Designing a minibinder against a bacterial single-stranded DNA-binding protein

The target is the single-stranded DNA-binding protein from Chloroflexota, and its sequence is: MYQQIMIIGNVGRDPETRQTAGGATVCSFSVAVNKTWTDRQSGEKRQQTTWFRISAWRQLGEICSQYVRKGMLIMVAGEIDAQAYMGNDGTPRATLEITARDVKFLSSRGETYAMGDDYENEGGYGGYQQGGSEDDIPF

The binder is a minibinder of 88 residues, and the starting sequence is: SFFLSPEEIRQVLQALAQQNGMSVERVRRLFASALRSSSPAALLRMSYDDFRRIFREVAGGDEADDFDQDQLARQLYAIVRNYVEQLS

The predicted pose of the binder on its target:
Amino acid sequence: MYQQIMIIGNVGRDPETRQTAGGATVCSFSVAVNKTWTDRQSGEKRQQTTWFRISAWRQLGEICSQYVRKGMLIMVAGEIDAQAYMGNDGTPRATLEITARDVKFLSSRGETYAMGDDYENEGGYGGYQQGGSEDDIPF
Amino acid sequence: SFFLSPEEIRQVLQALAQQNGMSVERVRRLFASALRSSSPAALLRMSYDDFRRIFREVAGGDEADDFDQDQLARQLYAIVRNYVEQLS
């Protein structure tokens, strides 16, 4: 049985790297995927942010640990798994986890593309949900 | 910069088209037009605000003022600059 997801989004915070008892490297980070559209009925601009938790293993994990940074635009392809849980406010929630098979670093190294970090520069949009902030990461 | 092969660029543009609800052909034309809009050196020095103006011109037509395209403009700004940087 095979499935694959491919996403493009921004890294929410610097990665965490650990080694398992067996010596395998695991690099973990989050990616925010934003969708923006105009509601045809109201004419209002809408935004939805979906968070993915990425795990990269072994050699790919070492590469990600070295190169992944907060704000980076990144493409991730891999296998997705969803884990349901109940939020503290009683709402049903899901952790969307991708075990990465491939990663493409789309930003130039010197650039930060973090949506949360642009609040000061994008003031005045009011009511517009901004994705990619580290404080918005569900896990 | 990180190297992206021509195949990988095509894969990225296909993913962008799906994410933004656009045809892949249109995203490819926007990418190509952005690359041709300025020299590689100018693209590497270009601010996002300047790129956004150029993006509006190459995107043209009835969708020029559509705010939904700001995400694509930011994505193409990053990818175009990464692409020209790997050529230098």

The structures came from a model, and the effects on binding were predicted by scoring those modelled interfaces; nothing here was measured.

The first design made one substitution, glutamate 8 to lysine, in the binder's first helix. In the starting template, Glu8 lay against the target's Lys104 and formed a salt bridge with it. Under the lysine variant, interaction with the target was predicted to be strongly disfavoured. The model could not place the new side chain with any confidence. The likely reason is charge: a lysine facing Lys104 replaces an attraction with a repulsion. The template stayed as it was.

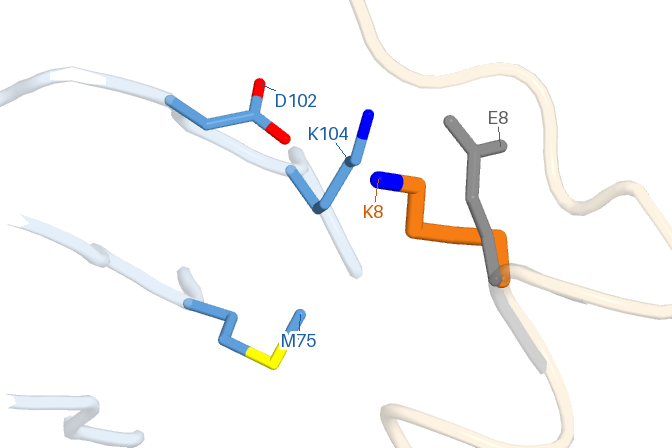
Glutamate 8 to lysine, laid onto the earlier design's pose, with the old side chain in gray, the new one in orange and the target's Met75, Asp102 and Lys104 in blue. In every panel, a dashed line is a polar contact in that particular model; the text counts only contacts that most of the models share.

Next came alanine 15 to isoleucine, also in helix 1. Ala15 touched the target's Ile8. Isoleucine 15 on the target: a probable improvement, and a large one by prediction. Ile15 reached both Met6 and Ile8, and as the pose shifted, Gln11 also came to rest on Met6. A larger greasy side chain probably covers more of this hydrophobic patch. Ile15 was carried forward in the new template.

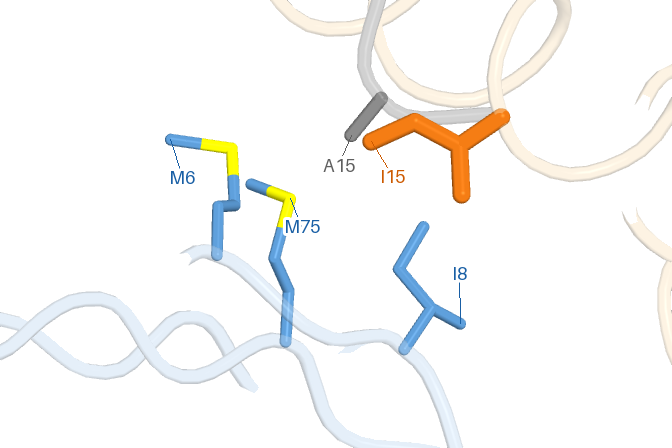
Alanine 15 to isoleucine, with the target's Met6, Ile8 and Met75.

The third design paired phenylalanine 2 to aspartate with aspartate 68 to tyrosine. Phe2, in the N-terminal loop, packed against the target's Tyr67, Met72, Phe105, Ser108 and Arg109. Asp68, in helix 5, touched Thr36. The double variant looked like a worse binder than the running best, as predicted. Tyr68 did gain contact with Lys45 and a hydrogen bond to the backbone of Arg46, but Asp2 kept only a faint contact with Phe105. A small charged group is probably a poor replacement for an aromatic ring there, though the pair was never separated. The template was unchanged.

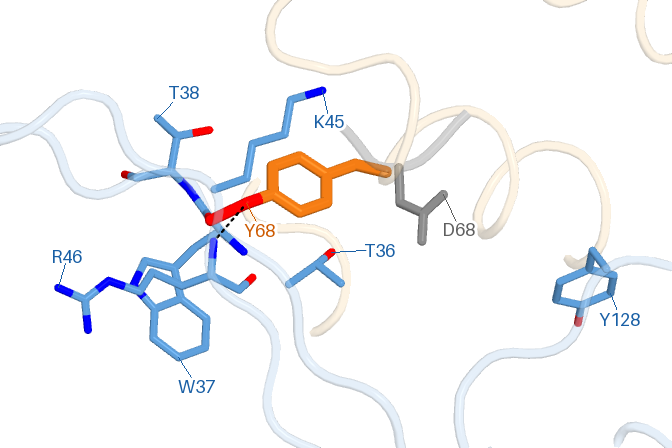
Aspartate 68 to tyrosine, with the target's Thr36, Trp37, Lys45 and Arg46 among the residues drawn.

The fourth design tried phenylalanine 2 to tyrosine together with alanine 78 to leucine. Phe2 had the contacts just described; Ala78, in helix 5, sat against the target's Leu73. Per the model, this pair probably lowers affinity for the target. Tyr2 moved onto Leu60, Ile63 and Phe105, while Leu78 touched Leu73 and Ser107. Both new side chains made contacts, so lack of contact does not explain the result. The added bulk may have forced the shift in pose, but which residue was responsible is unknown. Neither was kept.

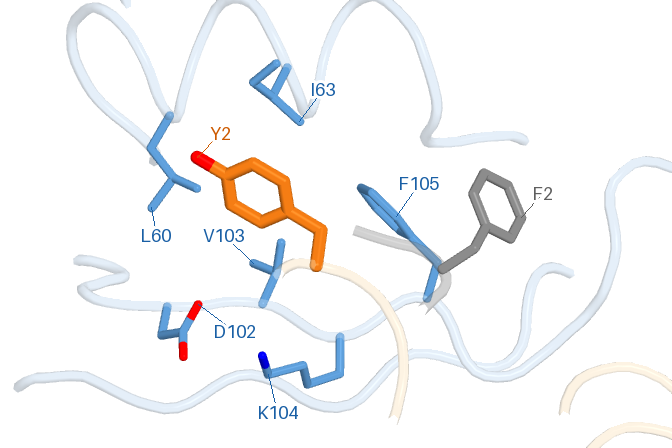
Phenylalanine 2 to tyrosine, with the old binder laid onto the new pose and the target's Leu60, Ile63 and Phe105 among the residues drawn.

Then came isoleucine 79 to leucine, in helix 5. Ile79 packed on the target's Leu73. Under the leucine variant, interaction with the target was predicted to be essentially unaffected. Leu79 grazed Leu106 instead, and the neighbouring Asn82 lost a hydrogen bond to that residue's backbone. The two side chains are alike in size and greasiness, which may be why so little changed. The template kept Ile79.

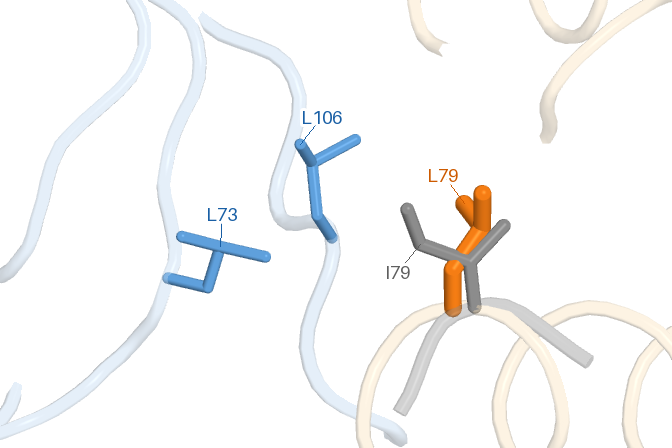
Isoleucine 79 to leucine, with the target's Leu73 and Leu106.

The sixth design combined isoleucine 15 to leucine with asparagine 20 to tyrosine. Ile15 packed on the target's Met6 and Ile8; Asn20, near the end of helix 1, only brushed Thr36. The pair on the target: a probable impairment, and a large one by prediction. Leu15 kept both contacts and added Met75, but Tyr20 found no stable partner. Elsewhere, Ser1 lost its backbone hydrogen bonds with Val103 and Phe105. The change in side-chain shape at 15 may matter, but this design could not say how much each substitution cost. The template stood.

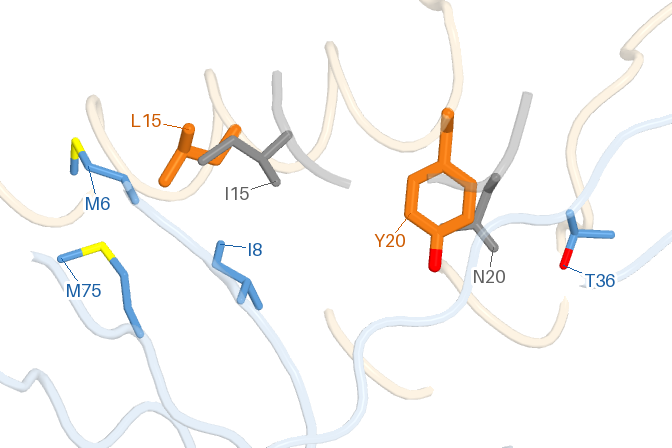
Isoleucine 15 to leucine and asparagine 20 to tyrosine, with the target's Met6, Ile8, Thr36 and Met75.

The seventh design made isoleucine 15 to leucine alone, starting from the same contacts with Met6 and Ile8. The leucine variant looked like a worse binder than the running best, again by prediction. Leu15 still touched both residues, so the contact list does not explain the loss. Isoleucine branches closer to the backbone than leucine, and that shape may fit better here. With the leucine tested alone, part of the previous design's trouble can be traced to it; the larger predicted drop there suggests Tyr20 did not help. Ile15 stayed.

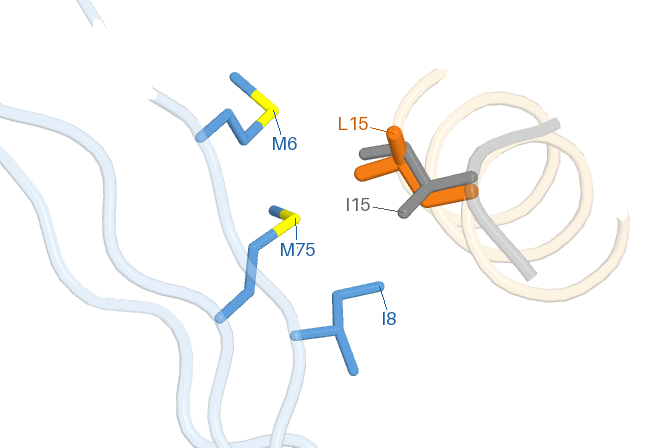
Isoleucine 15 to leucine on its own, with the target's Met6, Ile8 and Met75.

The eighth design joined alanine 64 to phenylalanine with glutamine 71 to threonine. Ala64, in a loop, had no steady contact with the target. Gln71, in helix 5, packed on Asn34 and hydrogen-bonded to its backbone. Per the model, this pair probably lowers affinity for the target. Phe64 still touched nothing, and Thr71 merely skimmed Thr36. Threonine is shorter than glutamine, so it probably could not keep the hydrogen bond, though Phe64 may share the blame. The template was not changed.

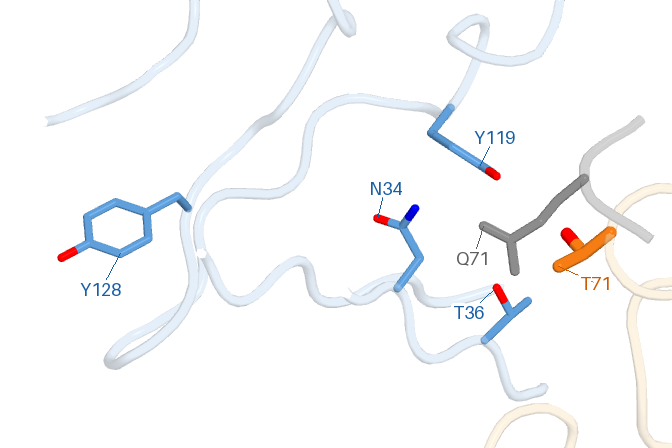
Glutamine 71 to threonine, with the target's Asn34 and Thr36 among the residues drawn.

The ninth design paired phenylalanine 2 to methionine with aspartate 66 to arginine. Phe2 still had its broad contacts around Tyr67 and Phe105; Asp66, at the start of helix 5, lightly touched Thr38 and Lys45. Under the double variant, interaction with the target was predicted to be disfavoured. Met2 held Tyr67, Phe105 and Arg109 but lost Met72 and Ser108, and Arg66 had no steady contact. Methionine is hydrophobic but lacks an aromatic ring, which may be a weakness beside Tyr67 and Phe105. The arginine could also have contributed. Both were dropped.

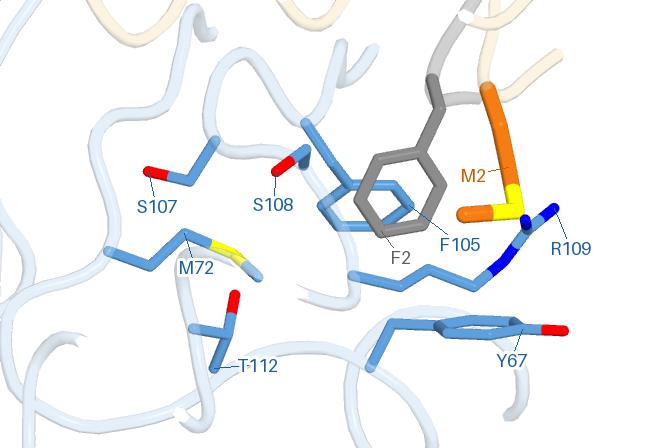
Phenylalanine 2 to methionine, with the target's Tyr67, Met72, Phe105 and Arg109 among the residues drawn.

Next was valine 12 to methionine, in helix 1. Val12 packed on the target's Ile8, Met75 and Leu106. Methionine 12 on the target: a probable wash, according to the prediction. Met12 kept all three contacts and added Lys104, but Ser1 lost its backbone hydrogen bonds with Val103 and Phe105. The gain in one place may have been offset by the loss in the other. Val12 remained in the template.

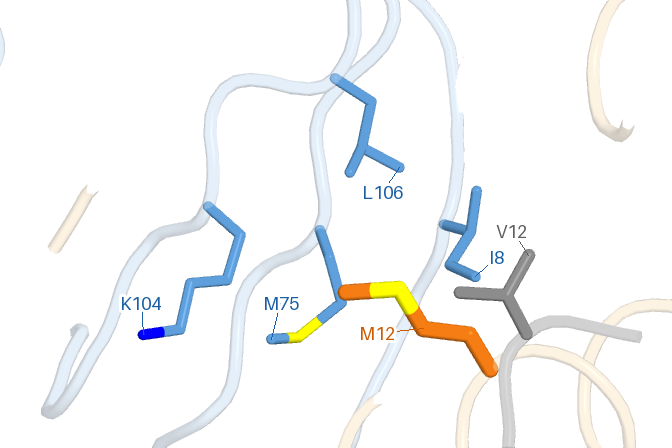
Valine 12 to methionine, with the target's Ile8, Met75, Lys104 and Leu106.

The next design took alanine 78 to glycine. Ala78 rested on the target's Leu73. The glycine variant looked like a far worse binder than the running best, as predicted. Gly78 had only slight contact with Leu106, Ser107 and Ser108, and Asn82 lost a hydrogen bond to the backbone of Ser107. Glycine removes the small greasy methyl group and makes a helix more flexible; either could plausibly hurt. Ala78 was retained.

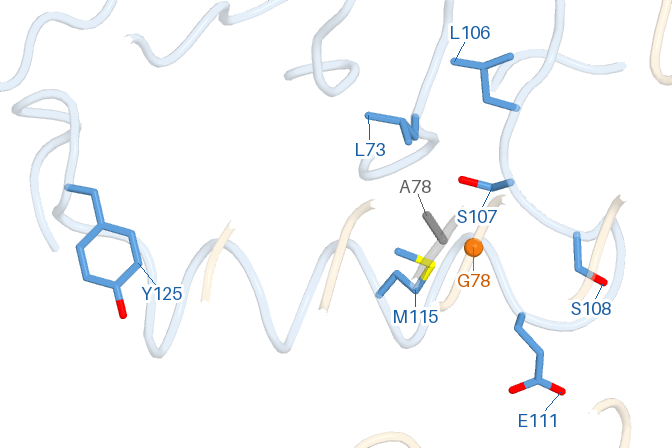
Alanine 78 to glycine, with the target's Leu73, Leu106, Ser107 and Ser108 among the residues drawn.

Then glycine 21 to aspartate was combined with alanine 34 to leucine. Gly21, in the loop after helix 1, barely met Thr36, and Ala34, in helix 2, had no steady contact. Per the model, this pair probably boosts affinity for the target. Asp21 packed on Trp37 and hydrogen-bonded to the backbone of Thr38; Leu34 still touched nothing. The polar contact is a plausible source of the gain, but Leu34 was not tested separately. Both joined Ile15 in the template.

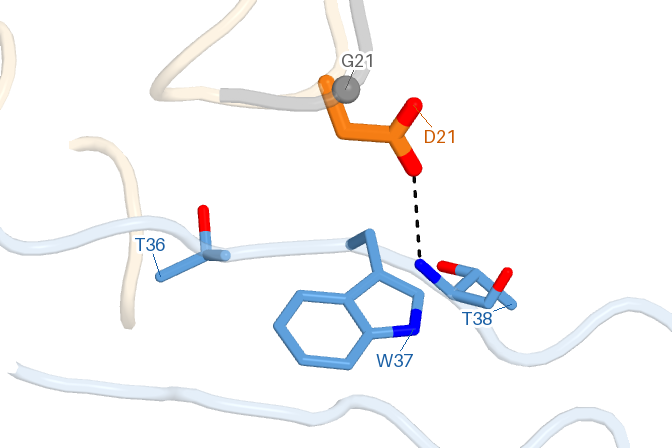
Glycine 21 to aspartate, with the target's Thr36, Trp37 and Thr38.

Serine 33 to glycine followed, in helix 2. Ser33 had no steady contact with the target. Under the glycine variant, interaction with the target was predicted to be essentially unaffected. Gly33 touched nothing either, which fits a position away from the interface. Ser33 was kept.

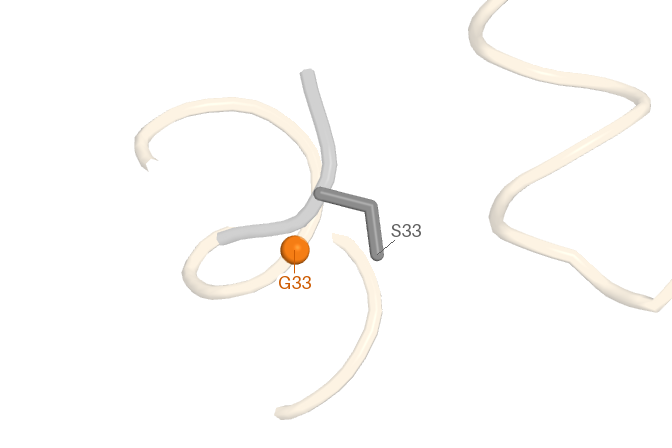
Serine 33 to glycine, where no target residue is close enough to be drawn.

The next design carried phenylalanine 67 to glutamate and glutamate 85 to arginine, both in helix 5. Phe67 packed on the target's Gln47. Glu85 touched Ser108 and Arg109 and hydrogen-bonded to the backbone of Arg109. The pair on the target: a probable wash, by prediction. Glu67 lost its contact, while Arg85 formed a salt bridge with Glu111, as opposite charges can. Gains and losses may have cancelled, but the separate effects are unknown. The template did not change.

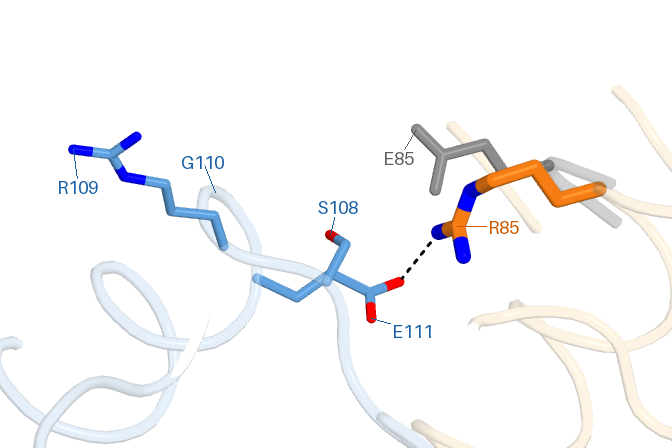
Glutamate 85 to arginine, with the target's Ser108, Arg109, Gly110 and Glu111.

Valine 12 to alanine then came with glutamine 18 to aspartate, both in helix 1. Val12 packed on Ile8, Met75 and Leu106, while Gln18 barely reached Lys35. The double variant looked like a better binder than the running best, as predicted. Ala12 kept only Met75, and Asp18 still barely reached Lys35. Ala78 gained contact with Leu106, but Phe2 lost Ser108 and Arg109. The contacts do not explain the improvement, and the two substitutions were not separated. Both entered the template.

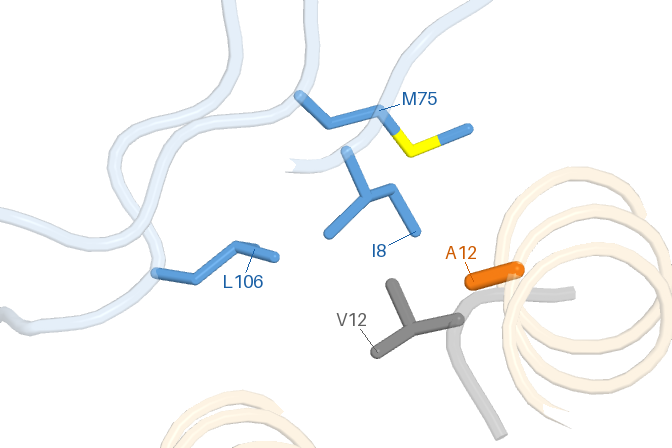
Valine 12 to alanine, with the target's Ile8, Met75 and Leu106.

The next design paired glutamate 8 to valine with aspartate 21 to threonine. Glu8 held its salt bridge with Lys104, though it also sat near the like-charged Asp102; Asp21 packed on Trp37 and hydrogen-bonded to the backbone of Thr38. Per the model, this pair probably lowers affinity for the target. Val8 still touched Lys104, and Thr21 hydrogen-bonded to the backbone of Thr36 instead. Valine has no charge to offer the lysine, a likely cost, but the change at 21 may also have mattered. Neither was adopted.

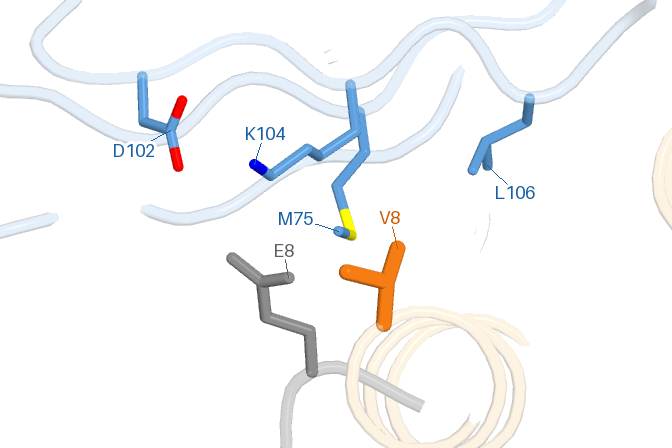
Glutamate 8 to valine, with the target's Met75, Asp102, Lys104 and Leu106.

Leucine 16 to tryptophan was then joined with phenylalanine 67 to leucine. Leu16, in helix 1, packed on the target's Ile8, and Phe67 barely touched Gln47. Under the double variant, interaction with the target was predicted to be strongly disfavoured. Trp16 still met Ile8, but Leu67 had no steady contact, Gln19 lost a backbone hydrogen bond to Thr36, and Gln75 came off Leu73. Tryptophan's size may have disturbed the packing, though the pair leaves this open. The template stayed put.

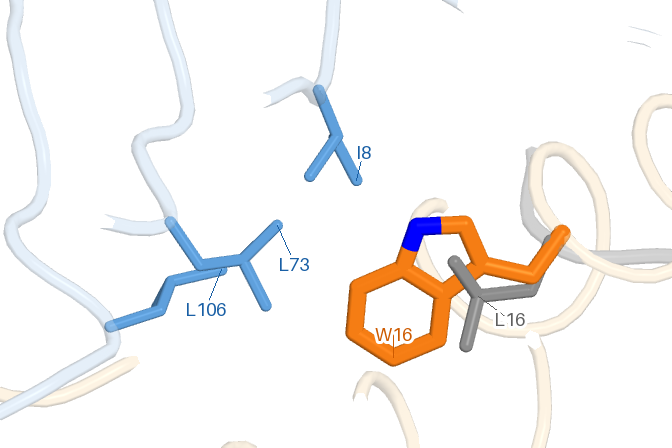
Leucine 16 to tryptophan, with the target's Ile8, Leu73 and Leu106.

The overall best was therefore the design with Ala12, Ile15, Asp18, Asp21 and Leu34, predicted to bind far better than the start: SFFLSPEEIRQALQILADQNDMSVERVRRLFASLLRSSSPAALLRMSYDDFRRIFREVAGGDEADDFDQDQLARQLYAIVRNYVEQLS

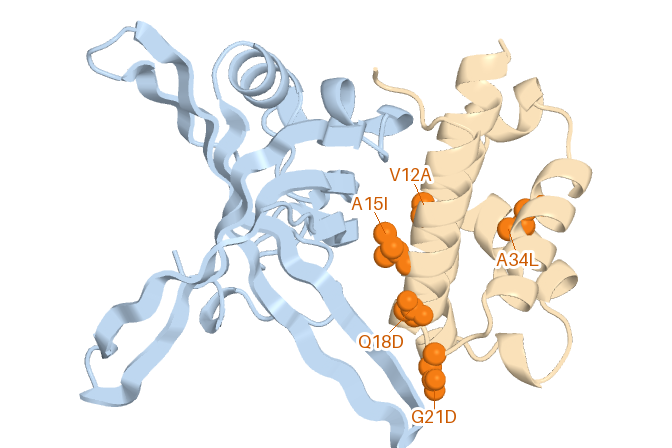
The whole final complex, with the target in pale blue, the binder in pale orange and the side chains that differ from the start as orange spheres.

What does this target want from a binder? The predictions favor a greasy face on helix 1 against Met6 and Ile8, with isoleucine at 15; alanine and leucine there both ranked lower. They favor leucine at 16, with tryptophan doubtful because it was tried only in a pair. At 8 they favor a negative charge facing Lys104: lysine alone fared far worse, and valine lost in a pair. At 2, phenylalanine suits the patch around Tyr67 and Phe105; aspartate, tyrosine and methionine all lost, each alongside another substitution.

On helix 5, the predictions favor a small alanine at 78, near Leu73 and Leu106. Glycine was clearly worse, and leucine lost in a pair. Glutamine at 71, reaching the backbone of Asn34, looks worth keeping, as does aspartate at 21 beside Trp37 and Thr38, though neither was tested alone. Positions 12 and 79 tolerate some changes among hydrophobic residues, and serine 33 appears to matter little. Above all, avoid placing positive charge against Lys104, and do not assume that more contact means better predicted binding: Leu15 kept its contacts and lost, while Ala12 gave some up in a design that gained.